Substitutions in an antibody against a DUF465 domain-containing protein

The target is a DUF465 domain-containing protein from Rhodocyclales: MSDMFEEAINLRHRLDVLRAEHRELDNAISRLSCAPDEDELAMRRLKKRKLIVRDRITLIERVLRPESPA

The starting antibody Fv, numbered sequentially along each chain, is: VH: QVHLVQSGSELKKPGASVKVSCKASGYTSTDLMIKWVRQAPGQGLEWMGWIIPALGAIAYAQGFTGRFVFSLDTSVDTAFLEISSLKTEDTGIYYCATDEYKEVSDDPYDDEIYVVWGRGTLVTVSS VL: QSVLTQPPSASGTPGQSVNISCSGSSSNIADSYFYWYQQLPGTAPKLLIYRNNKRPSGVPDRFSGSKSDTSASLAISGLRSEDEADYYCATVDSITKDQLFGGGTKLTVL

Modelled complex:
């Protein structure tokens, strides 16, 4: 079993975890934006985390694509 | 735009070690994926593997799982390839490369891809 | 292990067209994109074609790529003396994730 194959399995597991986190962040942002007295600082923190998670997802997806050398 | 600046040529004896550097300039993110490629004299290109520091992910191609170590120093945005117990067959040019992506539509498979290569580092191992 | 096979050499005269083939040994690469690299003497490789048939900015349209199943072809029309170089195809085995280079083709422009 190649090192590339084993690392791809590890990255797919991490991708699943990150996708779940991204969905949770989306839900939290939506709920906070609908609140009468939304906390602007909390909203900024959630949006910042969501961008970080999205960027990580994109990076892993590029590694796992069946294309080279991307 | 990213540029990859590689360290200068190395002349080594068998059994020594060498550490080749690849500095990313014009790019300060830890999201880089650095790929390493070897080219022996008069031969073709060989993928050695890659490192993605932001993910703590490293993978070595078949045949490169022993004496070859990839690392990154994020304080200076520099990737390293270290080769220990050098052999004469390690003689060759060692390249680092990374990809850049440019979004052109809502479909990420439409992204334009640019591959940025360093100039290469010649490592000569002779007795 | 999947293998990409290229002819070791190709030749043509200025103004002619040439095709460089790249044959894959395994169905594992049927769903993978092919890439082509040009390596001029004494220089680093340069991406010429990505995702089977796309050109990065700055690559002339006389370079084109195609794919059929597990094989790929690079076509160069209107050959120029500066096209004299080594050409490498590349892809990924979609199952093992091994990155692959073809053995390279030395193009001579006579």
């Amino acid at each position: 079993m190649s090192d590339m194959f084993e690392e791809a399995i590890n990255l797919r597991h991490r991708l699943d975890v990150l996708r779940a986190e991204h969905r949770e962040l989306d839900n939290a942002i939506s709920r906070l934006s609908c609140a009468p007295d939304e906390d602007e600082l909390a909203m900024r923190r959630l949006k910042k985390r969501k961008l970080i998670v999205r960027d990580r997802i994109t990076l892993i997806e590029r590694v796992l694509r069946p294309e080279s050398p991307a | 735009q990213v540029h990859l600046v590689q360290s200068g040529s190395e002349l080594k004896k068998p059994g020594a070690s060498v550490k080749v550097s690849c500095k990313a300039s014009g790019y300060t993110s830890t999201d880089l994926m650095i790929k390493w490629v070897r080219q022996a004299p008069g031969q073709g290109l060989e993928w050695m593997g890659w490192i993605i520091p932001a993910l703590g992910a490293i993978a070595y191609a078949q045949g490169f799982t022993g004496r070859f170590v990839f690392s990154l120093d994020t304080s200076v945005d520099t990737a390293f390839l270290e080769i220990s117990s050098l052999k004469t067959e390690d003689t060759g040019i060692y390249y680092c490369a990374t990809d850049e992506y440019k979004e052109v539509s809502d479909d990420p498979y439409d992204d334009e891809i640019y591959v940025v290569w360093g100039r290469g580092t010649l490592v000569t191992v002779s007795s | 292990q999947s293998v990409l096979t290229q002819p070791p050499s190709a030749s043509g005269t200025p103004g002619q067209s040439v095709n460089i083939s790249c044959s894959g040994s395994s169905s594992n690469i049927a769903d993978s994109y092919f890439y082509w690299y040009q390596q001029l003497p004494g220089t680093a490789p340069k991406l010429l074609i990505y995702r089977n048939n796309k050109r990065p900015s700055g690559v002339p349209d006389r370079f084109s790529g195609s794919k059929s199943d597990t094989s790929a072809s690079l076509a160069i029309s209107g050959l120029r003396s500066e096209d004299e170089a080594d050409y490498y195809c590349a892809t990924v085995d979609s199952i093992t994730k091994d990155q692959l280079f073809g053995g390279g083709t030395k193009l001579t422009v006579l």

All structures and outcomes described here are computed predictions, and none is an experimental measurement.

What happens with heavy-chain Asp31Leu, which replaces a CDR-H1 aspartate lying near the similarly charged target Asp55? The variant scores below the starting antibody, which remains the working design. It cannot be placed reliably on the target, so the contacts do not explain why removing an apparent repulsion fails to help.

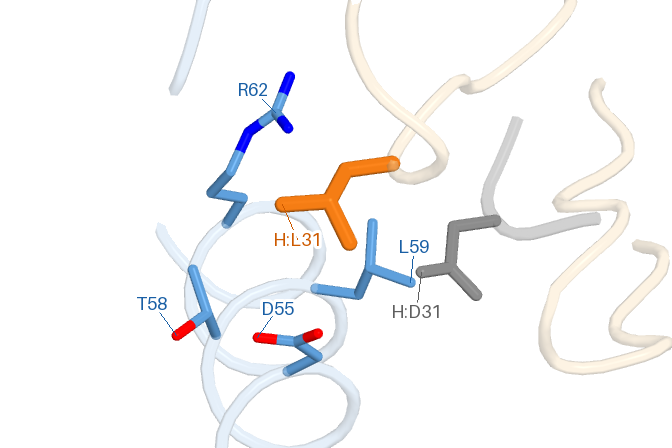
Heavy-chain Asp31Leu, with the old side chain in gray, the new one in orange, and target Asp55, Thr58, Leu59 and Arg62 in blue. In every panel, a dashed line is a polar contact in that particular model; a bond that most other predictions lack is treated as absent in the text.

What about heavy-chain Met33Ile with light-chain Tyr35Gln, where the methionine rests on target Val63 and the tyrosine touches target Pro69 and hydrogen-bonds to Glu67? The modelled interface improves, and both substitutions are kept. The isoleucine touches target Leu59 as well as Val63, while the glutamine lies against target Ser68 and Pro69. A branched hydrophobic side chain may suit this helix face, but the effects of the two changes cannot be separated.

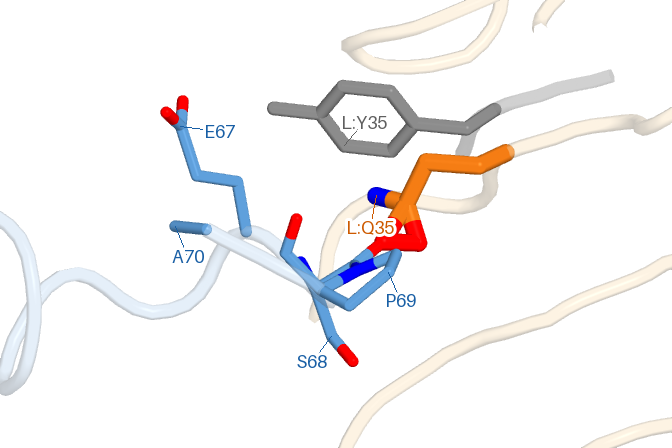
Light-chain Tyr35Gln beside target Glu67, Ser68, Pro69 and Ala70.

How does light-chain Val92Lys fare, given that this CDR-L3 valine only grazes target Pro66, Glu67 and Ser68? The variant is predicted to bind more tightly and becomes the working design. The lysine hydrogen-bonds to the backbone of target Val63 and Arg65, where a helix gives way to a loop. Helix ends of this kind expose carbonyl oxygens, which probably suit a long side chain with a positive tip.

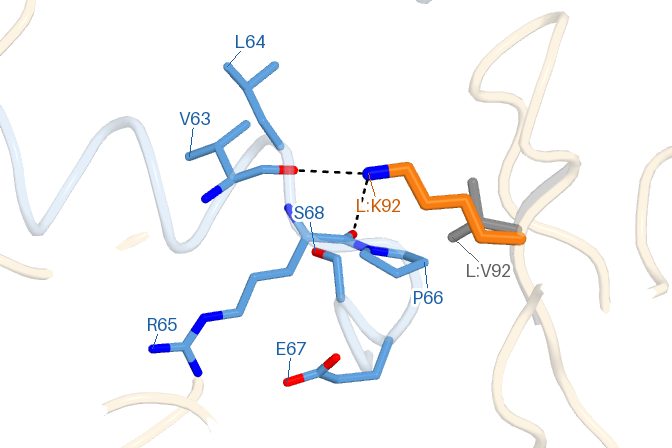
Light-chain Val92Lys with the target stretch from Val63 to Ser68.

What if heavy-chain Asp31Leu is paired with light-chain Tyr33Asp, when the old aspartate just brushes target Leu59 and the tyrosine lies against target Glu67? The pair is predicted to stabilize the complex and is carried forward. The leucine settles against target Asp55 and Leu59, and the new aspartate keeps the Glu67 contact while its backbone hydrogen-bonds to that of target Pro66. Since the leucine alone is unfavorable in the starting antibody, the gain may come from its partner or from the altered surroundings.

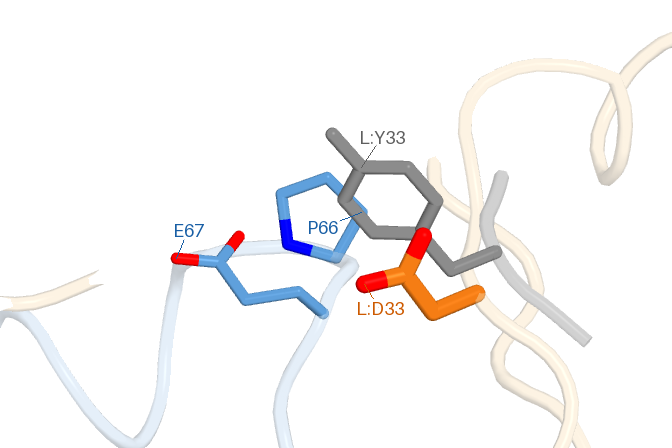
Light-chain Tyr33Asp next to target Pro66 and Glu67.

What follows from heavy-chain Leu31Asp and light-chain Gln35Tyr, which restore starting residues where the leucine touches target Asp55 and Leu59 and the glutamine touches target Pro69? The modelled interface deteriorates, so neither is kept. The aspartate again sits near target Asp55, and the tyrosine meets target Ser68 instead of Pro69. Charge repulsion and a poorer fit along the loop are both plausible causes.

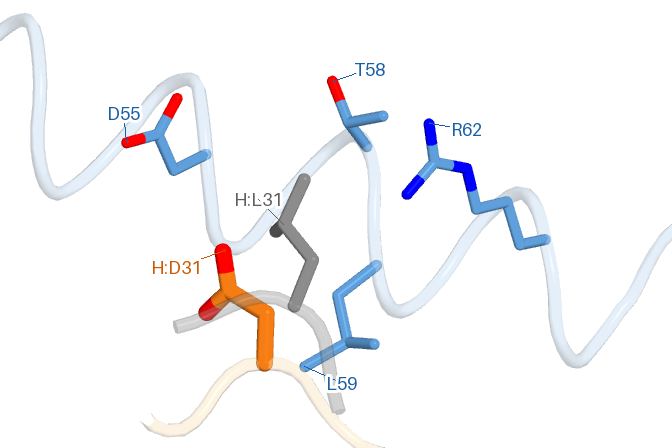
Heavy-chain Leu31Asp with target Asp55, Thr58, Leu59 and Arg62.

How do heavy-chain Ile33Asn and light-chain Ser32Pro compare with an isoleucine resting on target Leu59 and a serine skimming target Pro66? The variant scores far below the working design and is dropped. No dependable binding arrangement emerges. Asparagine may be too polar for the hydrophobic helix face, or proline may distort CDR-L1.

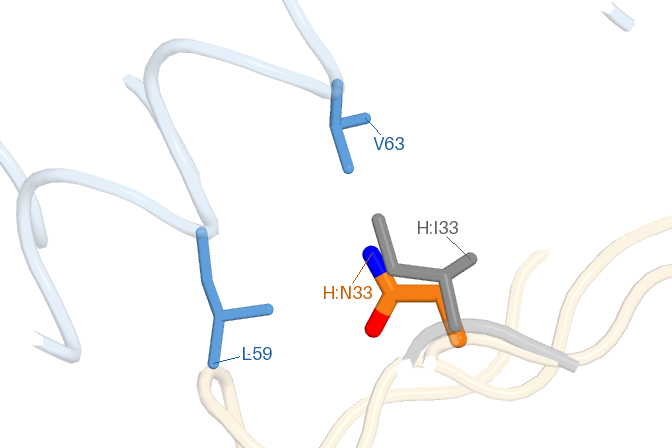
Heavy-chain Ile33Asn, overlaid on the working design's pose, with target Leu59 and Val63.

What does light-chain Ile95Trp do at a CDR-L3 position in faint contact with target Phe5? It is predicted to be harmless but brings no clear gain, so isoleucine stays. The tryptophan makes fuller contact with Phe5, while light-chain Lys97 now lies near the similarly charged target Arg12. These effects may cancel, or the position may simply matter little.

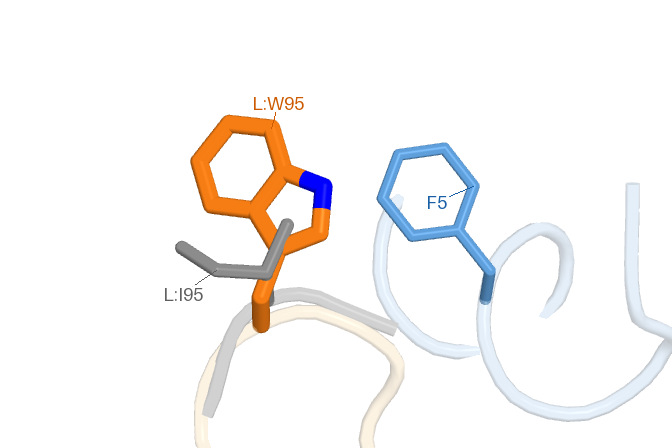
Light-chain Ile95Trp beside target Phe5.

And light-chain Lys97Ile, where the lysine lies against target Met4 and Ala8 and hydrogen-bonds to the backbone of target Leu64? This variant scores above the working design and takes its place. The isoleucine nestles against all three residues, a nonpolar patch that probably prefers an uncharged partner. Elsewhere, heavy-chain Tyr60 gains a hydrogen bond to target Asp3, and light-chain Gln35 and Lys92 gain bonds to the target backbone at Ala70 and Arg62 respectively. Light-chain Thr96 loses its backbone bond to target Phe5.

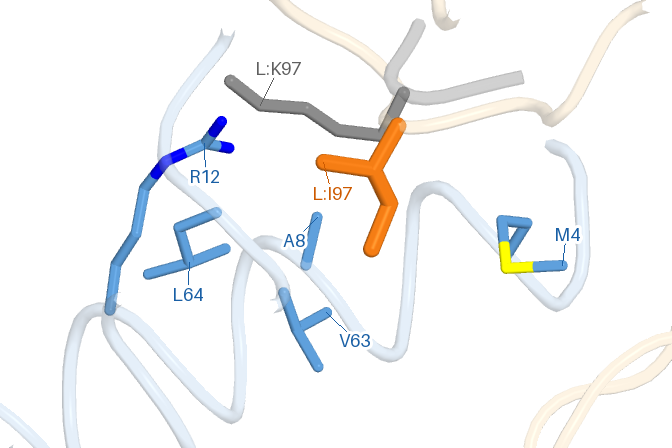
Light-chain Lys97Ile among target Met4, Ala8, Arg12, Val63 and Leu64.

What is the effect of heavy-chain Leu55Lys, when this CDR-H2 leucine touches target Arg56, Leu59 and Ile60 and its backbone hydrogen-bonds to target Arg14? The variant is predicted to bind much more weakly, and leucine is retained. Its position on the target is uncertain. A positive charge probably fits badly between hydrophobic side chains and arginines.

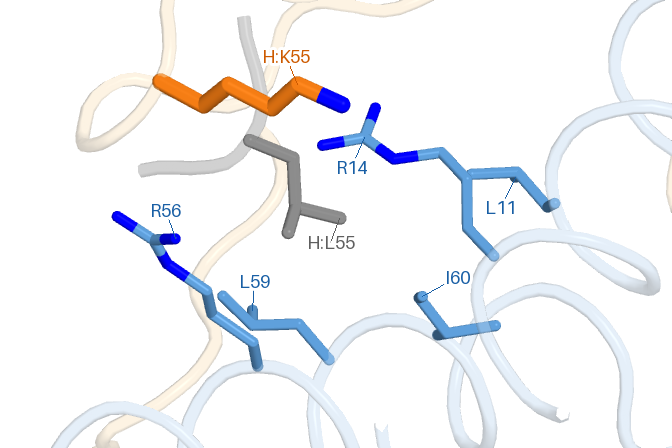
Heavy-chain Leu55Lys, overlaid on the working design's pose, with target Leu11, Arg14, Arg56, Leu59 and Ile60.

What comes of heavy-chain Asp99Leu with light-chain Gln99Asn, where the aspartate touches target Pro69 and the glutamine hydrogen-bonds to the backbone of target Ala70? The pair is predicted to be harmful and is set aside. The leucine still touches Pro69, but the shorter asparagine meets Ala70 without the hydrogen bond. Heavy-chain Thr30 also loses its bond to target Asp55. These losses may explain the result, though neither substitution is tested alone.

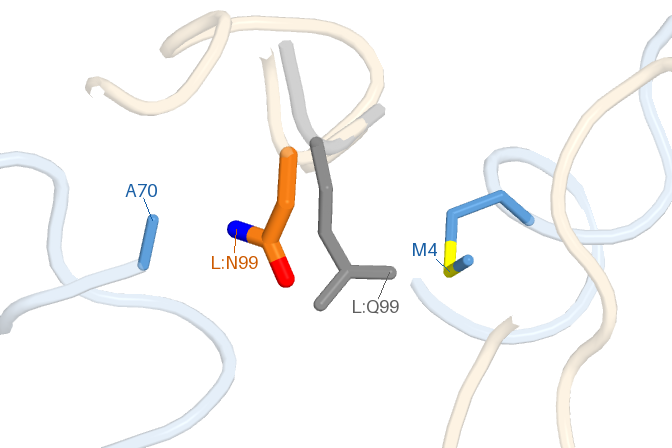
Light-chain Gln99Asn with target Met4 and Ala70.

How about heavy-chain Leu31Ala with light-chain Asp31Phe, given that the leucine now contacts target Asp55, Thr58 and Leu59 and the aspartate scarcely reaches target Pro66? The modelled interface deteriorates, leaving the working design unchanged. The alanine keeps only a glancing contact with Leu59, and the phenylalanine hardly engages Pro66. Lost packing along the helix is a likely cause, although the phenylalanine could contribute.

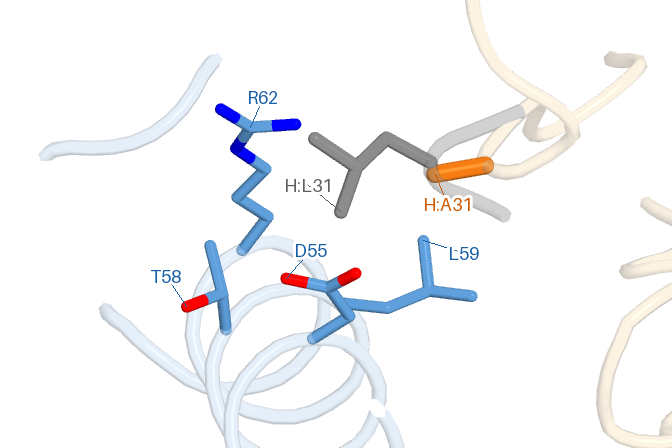
Heavy-chain Leu31Ala alongside target Asp55, Thr58, Leu59 and Arg62.

What happens when heavy-chain Leu55Glu replaces the leucine that meets target Arg14, Arg56, Leu59 and Ile60? The substitution is predicted to destabilize the complex greatly and is not kept. The variant has no well-defined placement on the target. Nearby arginines might seem to invite an acid, but with both charges now disfavored, the site appears to need hydrophobic packing.

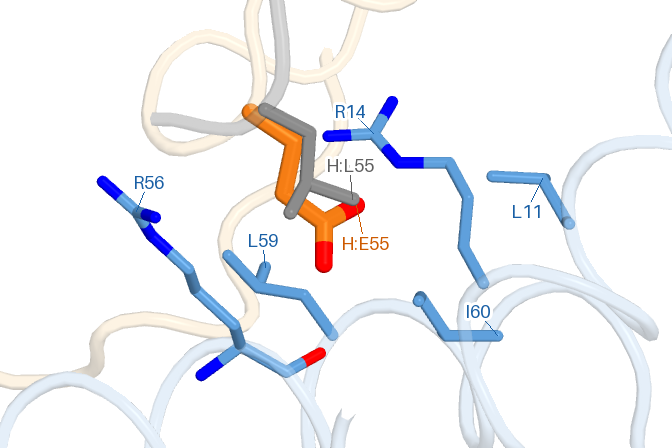
Heavy-chain Leu55Glu, superimposed on the working design's pose, with target Leu11, Arg14, Arg56, Leu59 and Ile60.

What of heavy-chain Ile58Leu with light-chain Lys92Glu, where the isoleucine grazes target Glu7 and the lysine hydrogen-bonds to the backbone of target Arg62, Val63 and Arg65? This variant scores far below the working design and is discarded, with no trustworthy contacts to inspect. Glutamate cannot replace lysine as a hydrogen-bond donor and would tend to repel carbonyl oxygens. That makes it the likelier cause, though its effect is not isolated.

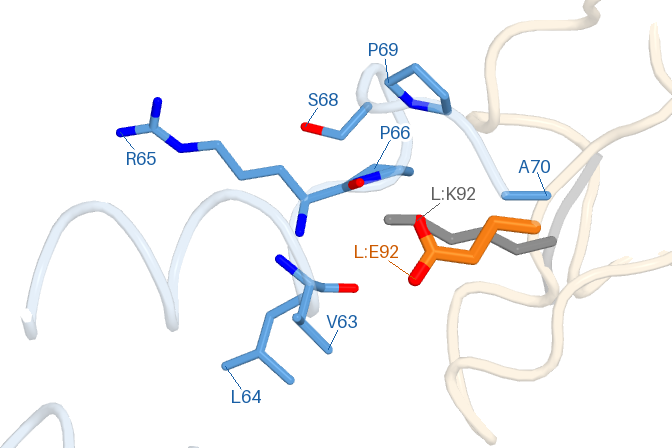
Light-chain Lys92Glu, overlaid on the working design's pose, with target Val63 to Pro66 and Ser68 to Ala70.

How does heavy-chain Leu55Ala fare, shortening the side chain that rests on target Arg56, Leu59 and Ile60? The modelled interface deteriorates sharply, and leucine stays. The variant cannot be positioned with confidence. Alanine adds no charge, so the result suggests that this site needs nonpolar bulk.

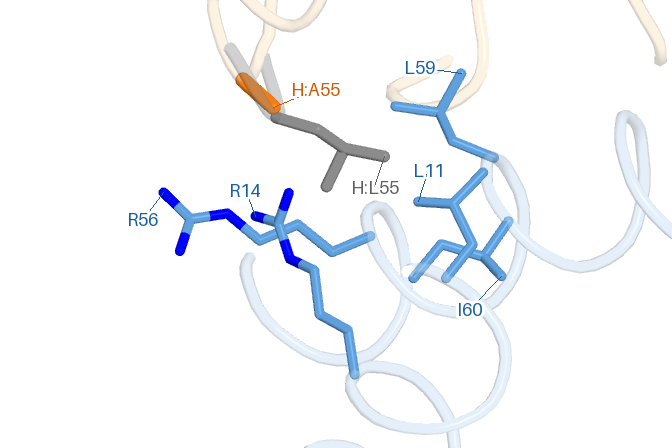
Heavy-chain Leu55Ala, laid over the working design's pose, with target Leu11, Arg14, Arg56, Leu59 and Ile60.

What do heavy-chain Ile58Lys and Ala59Phe do together, where the isoleucine brushes target Glu7 and the alanine sits against target Met4 and Glu7? They are predicted to be very harmful, and neither is adopted. The lysine finds no lasting contact. The phenylalanine adds target Leu11 to the alanine's contacts, but heavy-chain Trp50 loses target Met4 and Glu7, and heavy-chain Leu55 loses target Leu59. The large ring may displace its neighbors, although the lysine could share the blame.

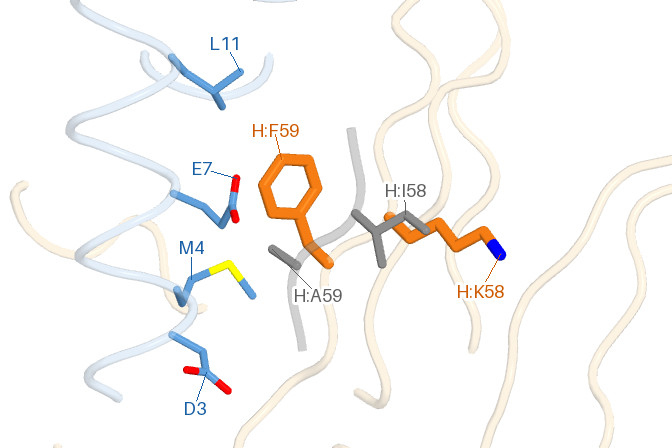
Heavy-chain Ala59Phe and Ile58Lys with target Asp3, Met4, Glu7 and Leu11.

What about light-chain Ile95Ala, now that the isoleucine lies against target Phe5 and its backbone hydrogen-bonds to target Arg12? The variant scores about level with the working design, which is retained. The alanine only skims both residues. As tryptophan also makes little difference here, side-chain size at this position seems unimportant.

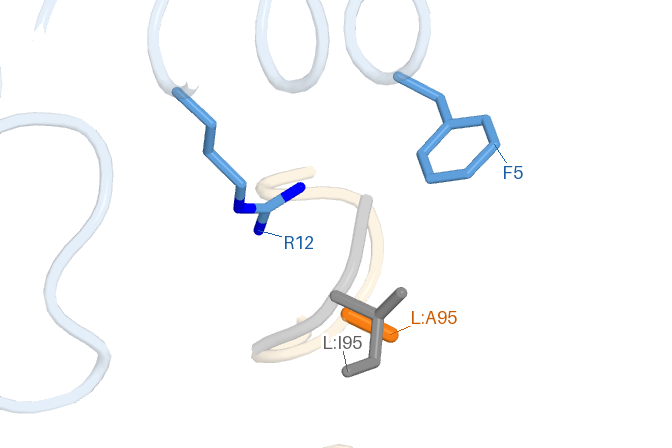
Light-chain Ile95Ala beside target Phe5 and Arg12.

The best design overall scores far above the start, and its interface is predicted with confidence. It carries heavy-chain Asp31Leu and Met33Ile, together with light-chain Tyr33Asp, Tyr35Gln, Val92Lys and Lys97Ile.

Its sequence is: VH: QVHLVQSGSELKKPGASVKVSCKASGYTSTLLIIKWVRQAPGQGLEWMGWIIPALGAIAYAQGFTGRFVFSLDTSVDTAFLEISSLKTEDTGIYYCATDEYKEVSDDPYDDEIYVVWGRGTLVTVSS VL: QSVLTQPPSASGTPGQSVNISCSGSSSNIADSDFQWYQQLPGTAPKLLIYRNNKRPSGVPDRFSGSKSDTSASLAISGLRSEDEADYYCATKDSITIDQLFGGGTKLTVL

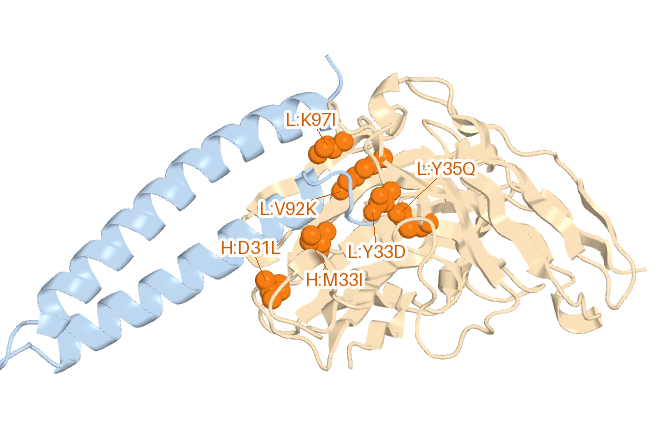
The whole final complex, with the target in pale blue, the antibody in pale orange and side chains that differ from the start as orange spheres.

What, then, does this target want from a binder? Along its helices, the predictions favor medium-sized hydrophobic side chains. Heavy-chain Leu55, against target Arg56, Leu59 and Ile60, is the clearest case, followed by light-chain Ile97 against target Met4, Ala8 and Leu64. Heavy-chain Leu31 and Ile33 also gather around target Leu59, though their support comes only from paired changes. Heavy-chain Trp50, never varied, spans target Met4, Glu7, Leu11 and Val63.

Where the target's helix runs into its tail, the predictions favor hydrogen-bond donors long enough to reach the backbone. Light-chain Lys92 serves the helix end, and, on less direct evidence, light-chain Gln35 and Gln99 serve target Ala70. Light-chain position 95 tolerates both small and large nonpolar residues.

The predictions argue against charge or lost bulk at heavy-chain position 55. Paired substitutions also caution against an acid at light-chain position 92, a shorter side chain at light-chain position 99, a polar residue at heavy-chain position 33 and a large ring at heavy-chain position 59.